Biochemist: The target is an EAL domain-containing protein from an Acidimicrobiales bacterium: MKIDKSFVSEMHRRSEEFTIVRSMIDLGHNLGLKVVAEGVEHADDLQLLRRLGCDLAQGYHLARPLPVDELLGWLAAHEPSTILPRASM

The starting antibody Fv, numbered sequentially along each chain, is: VH: EVQLQESGPSLVKPSQTLSLTCSVTGDSITSDDWSWIRKFPGNKLEYMGYIDRSGGTNYHPSLKSRISITRDTSKNQHYLQLSSVTTEDTATYYCANEAGEYWGEGTLVTVSA VL: DIVLTQSPATLSVTPGDSVSLSCRASQSVDVPLHWYQQKSHESPRLLIKYAEIRSSGIPSRFSGSGSGTDFTLSINSVETEDFGMYFCQQSLLKPATFGGGTKLEIK

Structural biologist: All structures and binding outcomes here are predicted rather than measured.

Biochemist: The first step is VH N97H, in CDR-H3. What happens?

Structural biologist: VH Asn97 only grazes target Arg13. The mutation is computed to be unfavorable, so the starting design remains our template. Histidine grazes Arg13 too, but VH Glu101 loses its salt bridge to that arginine, and VH Tyr50 its hydrogen bond to target Glu16, suggesting an indirect cost.

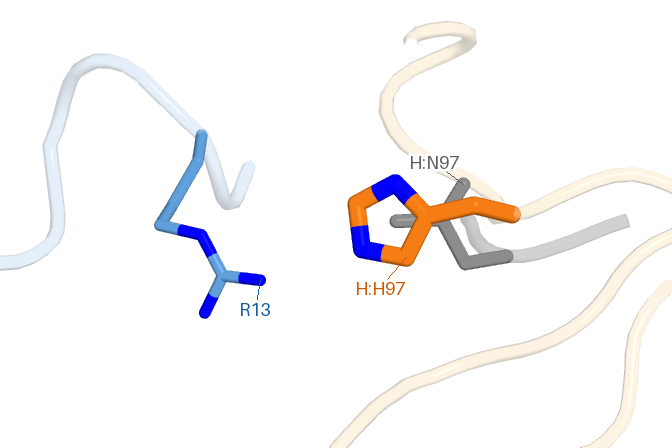
VH N97H beside target Arg13, with the old side chain gray, the new one orange and target residues blue. Dashes in these pictures mark polar contacts in a single prediction; some don't hold up in repeat predictions, and the text doesn't count them.

Biochemist: What about VL R54S, in CDR-L2?

Structural biologist: VL Arg54 has no lasting target contact. Predicted binding is essentially unchanged, and the template stays. Serine makes no lasting contact either, which probably explains the tolerance.

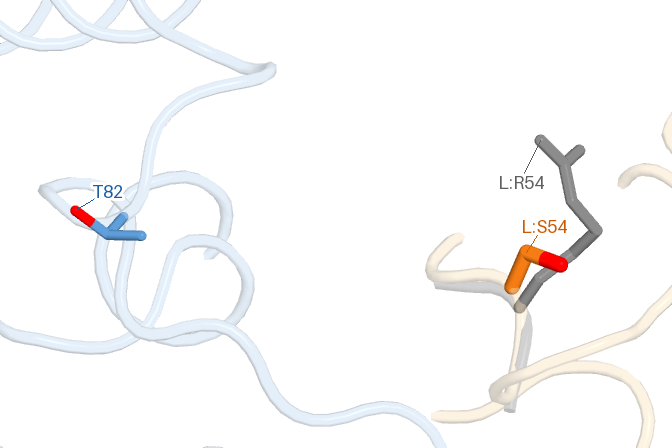
VL R54S with target Thr82.

Biochemist: And its neighbor, VL I53V?

Structural biologist: VL Ile53 rests against target Asp44 and Leu48. Valine is predicted to impair binding. It keeps both partners, so perhaps the shorter side chain fills the space less well.

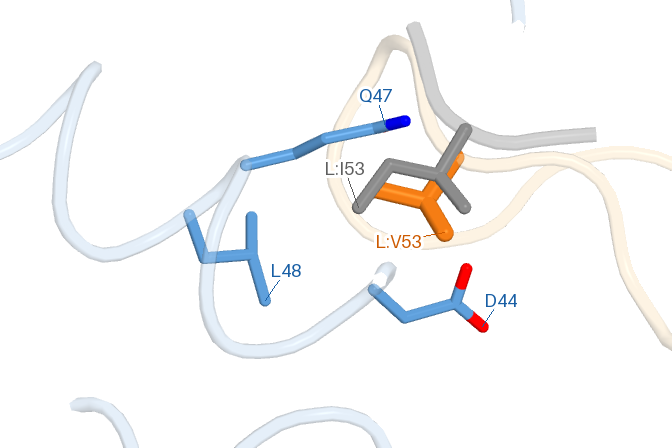
VL I53V with target Asp44, Gln47 and Leu48.

Biochemist: How does VL L92Y fare in CDR-L3?

Structural biologist: VL Leu92 brushes target Phe18 and Thr19. The variant is about as likely to bind, by the model, and isn't kept. Tyrosine holds neither contact, so they seem to contribute little.

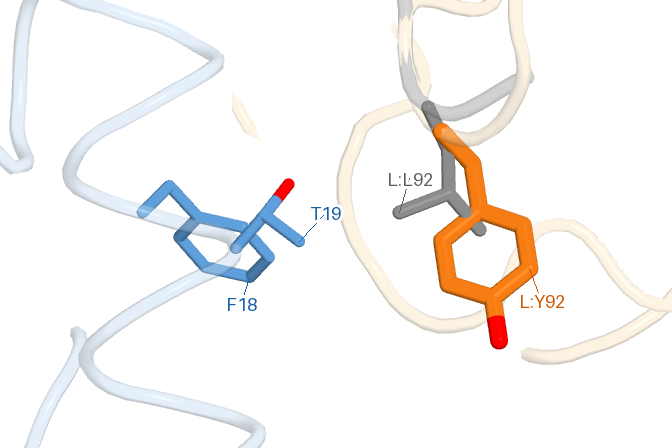
VL L92Y near target Phe18 and Thr19.

Biochemist: Next door, what does VL L93K do?

Structural biologist: VL Leu93 doesn't consistently reach the target. The mutation is computed to be neutral and is left out. Lysine finds no stable partner either, so its charge probably goes unused.

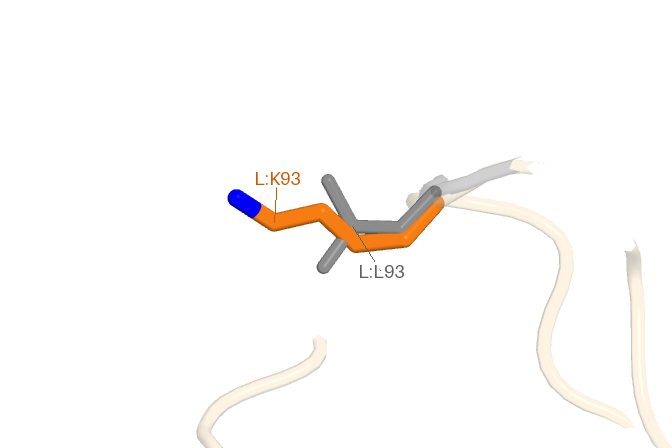
VL L93K, with no target residue near enough to draw.

Biochemist: And VH D52E, in CDR-H2?

Structural biologist: VH Asp52 lightly touches target Arg14. Expected binding stays about level, and the template stands. Glutamate approaches the similarly charged target Glu16, apparently at little cost.

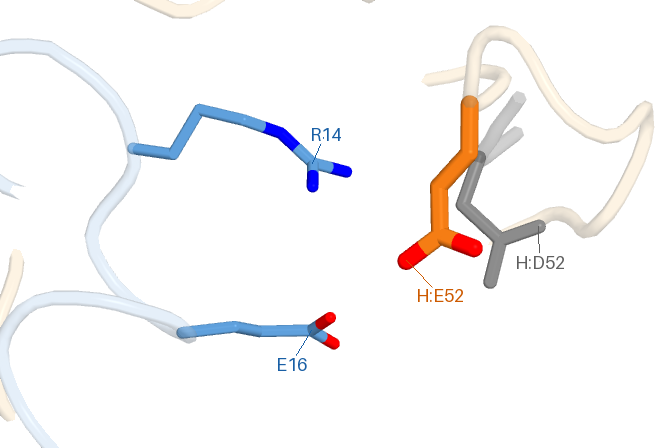
VH D52E with target Arg14 and Glu16.

Biochemist: What about VH R53Y, in the same loop?

Structural biologist: VH Arg53 forms a salt bridge with target Glu10 and lies against Arg14, close to the positive charges of target Arg13 and Arg14. The variant is expected to be a weaker binder. Tyrosine still packs there but loses the bridge. VH Glu101 also loses target Arg13, and VL Ile53 leaves target Asp44. Those losses may outweigh any relief from repulsion.

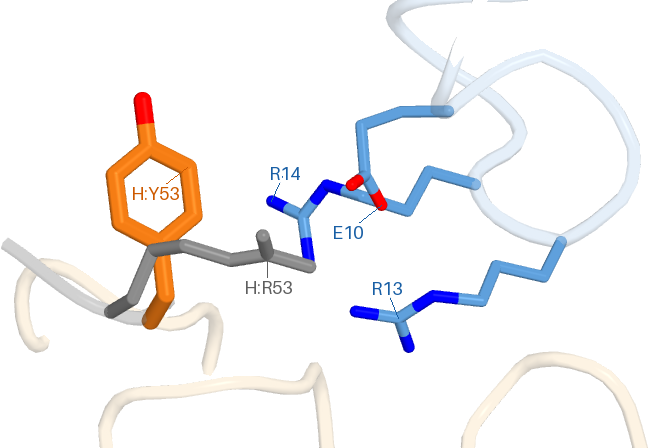
VH R53Y with target Glu10, Arg13 and Arg14.

Biochemist: The next step is VL Y50I, in CDR-L2.

Structural biologist: VL Tyr50 nestles against target His12, Phe18 and Leu48 and hydrogen-bonds to the Met11 backbone. The mutation is computed to be strongly unfavorable. No reliable bound arrangement emerges, so I can only infer that isoleucine cannot replace the broad aromatic ring.

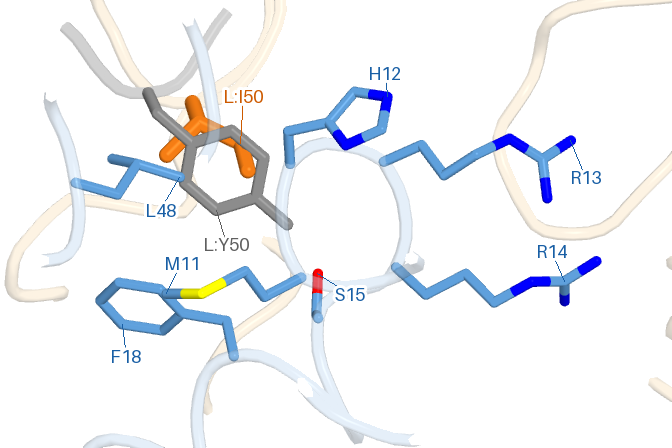
VL Y50I amid target residues including Met11, His12, Phe18 and Leu48.

Biochemist: What does VH D33E do in CDR-H1?

Structural biologist: VH Asp33 makes a salt bridge with target Arg14. Lengthening it is predicted to impair binding. Glutamate loses that bridge and sits near target Glu16, which loses its hydrogen bond from VH Tyr50. VH Arg53 also switches from target Glu10 to Glu17. The extra reach probably misplaces the negative charge.

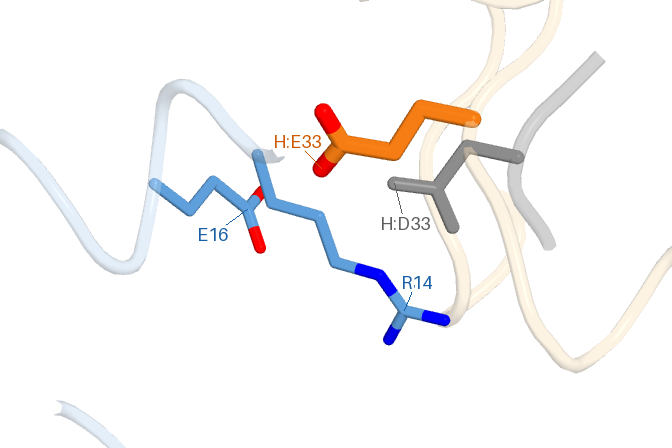
VH D33E with target Arg14 and Glu16.

Biochemist: And VH D33V, replacing that same partner of target Arg14?

Structural biologist: That is computed to be roughly neutral, so aspartate stays. Valine only skims target Arg14, but VH Asp32 gains a salt bridge to it and the VH Ser31 backbone a hydrogen bond. A compact residue may let its neighbors compensate, although VH Tyr50 again loses target Glu16.

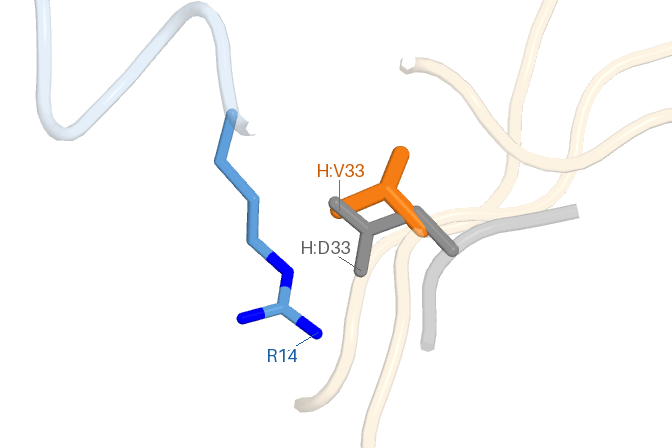
VH D33V beside target Arg14.

Biochemist: What about VL P32A, in CDR-L1?

Structural biologist: VL Pro32 lies against target Phe18. The mutation is predicted to improve binding, and this becomes the template. Alanine hardly reaches Phe18, but VL Asp30 gains packing against target Arg22, and VH Glu98 a hydrogen bond to the target Ser15 backbone. VL Tyr50 loses its bond to target Met11. Removing proline's rigid ring may let the interface settle differently.

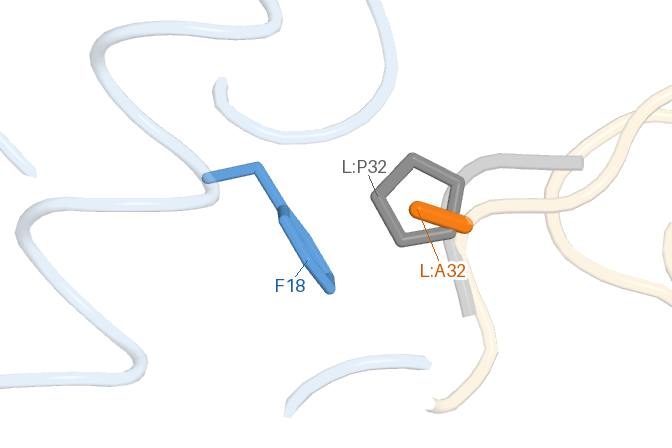
VL P32A beside target Phe18.

Biochemist: On that template, how does VL Y50V fare?

Structural biologist: VL Tyr50 still contacts target His12, Phe18 and Leu48. The variant is less likely to bind, by the model. Valine touches all three, but salt bridges from VL Lys49 to target Asp44 and VL Glu52 to target Arg50 disappear. The ring's bulk may help position the surrounding loop.

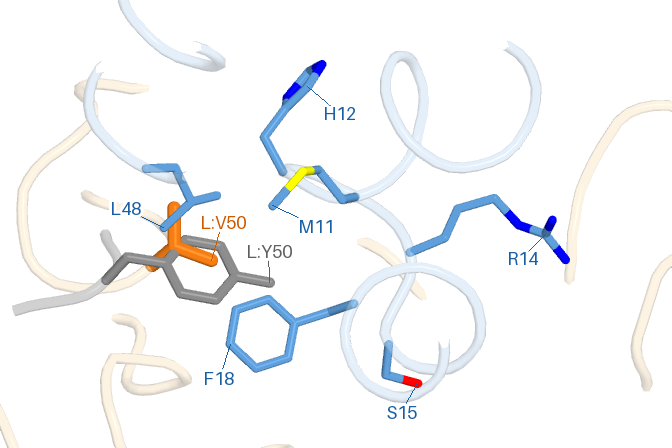
VL Y50V amid target residues including His12, Phe18 and Leu48.

Biochemist: And VH E98L, in CDR-H3?

Structural biologist: VH Glu98 hydrogen-bonds to the side chain and backbone of target Ser15. Leucine is computed to be unfavorable. It makes neither bond and merely grazes target Arg13, while VH Tyr50 loses target Glu16. This spot seems to need a polar side chain.

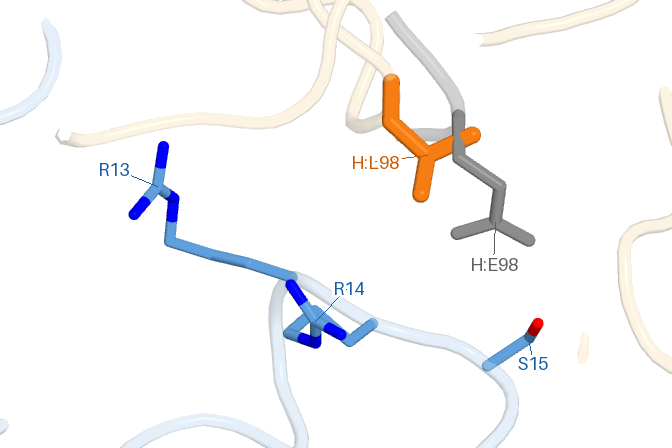
VH E98L with target Arg13, Arg14 and Ser15.

Biochemist: What does VL Y50I do now that VL Ala32 is present?

Structural biologist: It removes the ring lying against target His12, Phe18 and Leu48, and the result is expected to be a much weaker binder. Isoleucine keeps His12 and Leu48 but misses Phe18, and VL Ile53 loses target Leu48. Hydrophobicity without the flat shape appears insufficient.

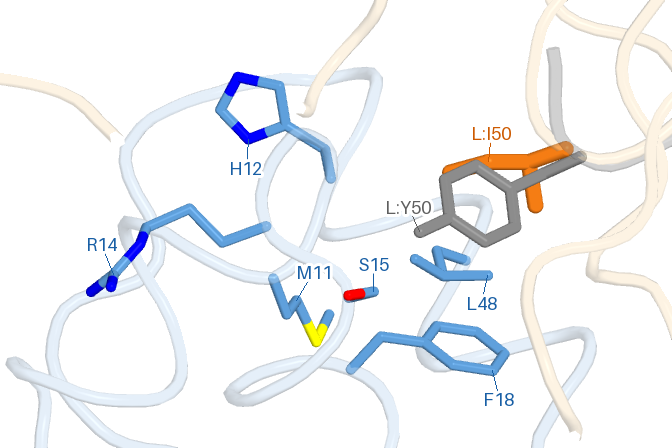
VL Y50I with target residues including His12, Phe18 and Leu48.

Biochemist: What about reversing a charge with VH R53E?

Structural biologist: In this template VH Arg53 leans on target Arg14 despite their like charges. The reversal is predicted to impair binding. Glutamate keeps the packing and adds a salt bridge to Arg14, while VL Leu92 loses contact with target Arg22. These contacts don't readily explain the outcome.

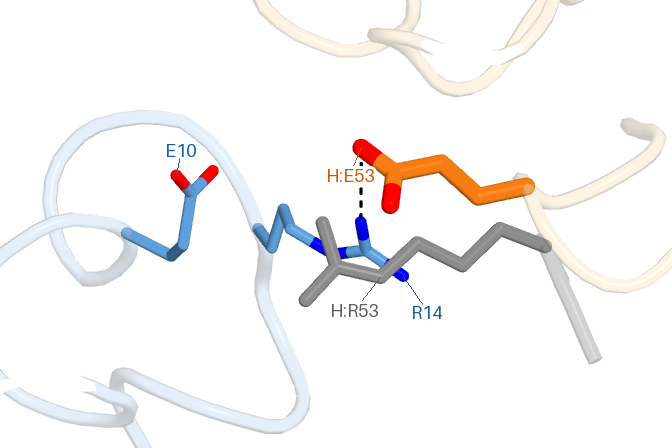
VH R53E with target Glu10 and Arg14.

Biochemist: And VH D33L, back in CDR-H1?

Structural biologist: VH Asp33 still pairs with target Arg14. By the model, this variant is less likely to bind. Leucine trades the salt bridge for packing, and VL Leu92 loses target Phe18. Like glutamate, it lacks the compensating bridge from VH Asp32 seen with valine, which may explain the difference.

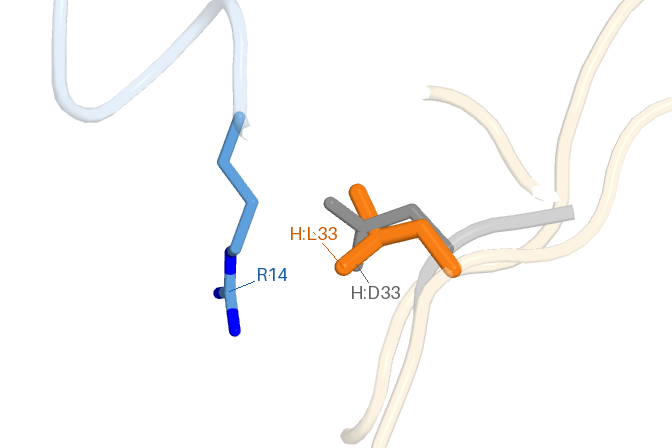
VH D33L beside target Arg14.

Biochemist: What happens with VH E98R, in CDR-H3?

Structural biologist: VH Glu98 holds target Ser15 through hydrogen bonds. Arginine is computed to be favorable and joins the template. It keeps a bond to Ser15, lies along target Arg14 despite their shared charge, and forms a salt bridge with target Glu16. The VH Ser31 backbone also gains a bond to target Arg13, though VH Arg53 and VH Ala99 lose packing. Reaching the acid while still hydrogen-bonding probably accounts for the gain.

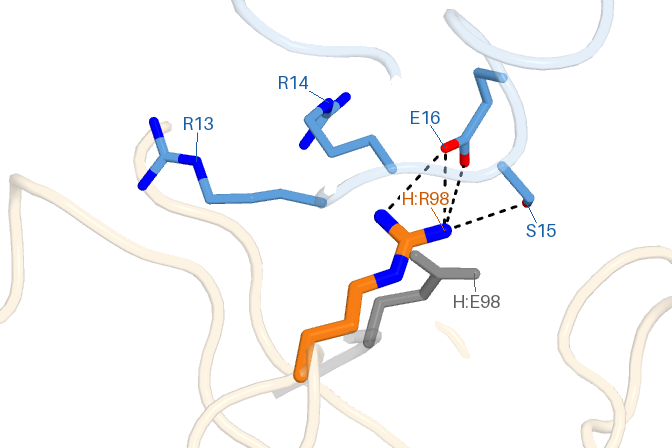
VH E98R with target Arg13, Arg14, Ser15 and Glu16.

Biochemist: Which design comes out best overall?

Structural biologist: The one carrying VL P32A and VH E98R, expected to be a much stronger binder than the start: VH: EVQLQESGPSLVKPSQTLSLTCSVTGDSITSDDWSWIRKFPGNKLEYMGYIDRSGGTNYHPSLKSRISITRDTSKNQHYLQLSSVTTEDTATYYCANRAGEYWGEGTLVTVSA VL: DIVLTQSPATLSVTPGDSVSLSCRASQSVDVALHWYQQKSHESPRLLIKYAEIRSSGIPSRFSGSGSGTDFTLSINSVETEDFGMYFCQQSLLKPATFGGGTKLEIK

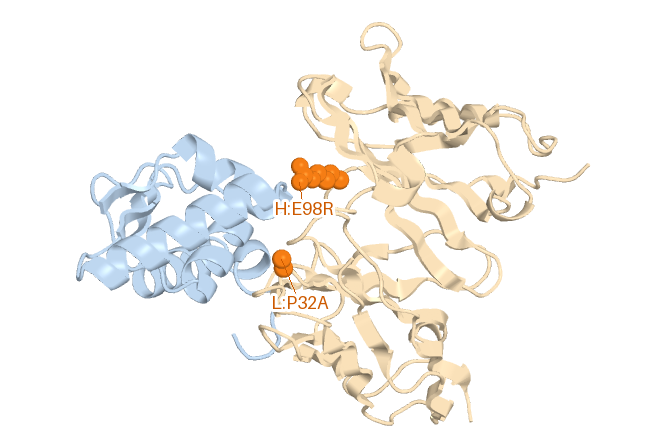
The final complex, with the target pale blue, the binder pale orange and the side chains from VL P32A and VH E98R as orange spheres.

Biochemist: So what does this target want from a binder?

Structural biologist: The predictions favor mixed charges along the target's Glu10 to Glu16 stretch. Acidic VH Asp32 and VH Asp33 meet target Arg13 and Arg14, while VH Arg53 meets target Glu10. VH Arg98, VH Tyr50 and VL Lys94 converge on target Glu16.

They also favor an aromatic ring at VL position 50 against target His12, Phe18 and Leu48, with isoleucine at VL 53 and alanine over proline at VL 32. Around that patch, VL Asp30, VL Lys49 and VL Glu52 pair with target Arg22, Asp44 and Arg51, respectively.

They disfavor branched aliphatic replacements for VL Tyr50 most of all, along with valine at VL 53, glutamate or leucine at VH 33, tyrosine or glutamate at VH 53, histidine at VH 97 and leucine at VH 98.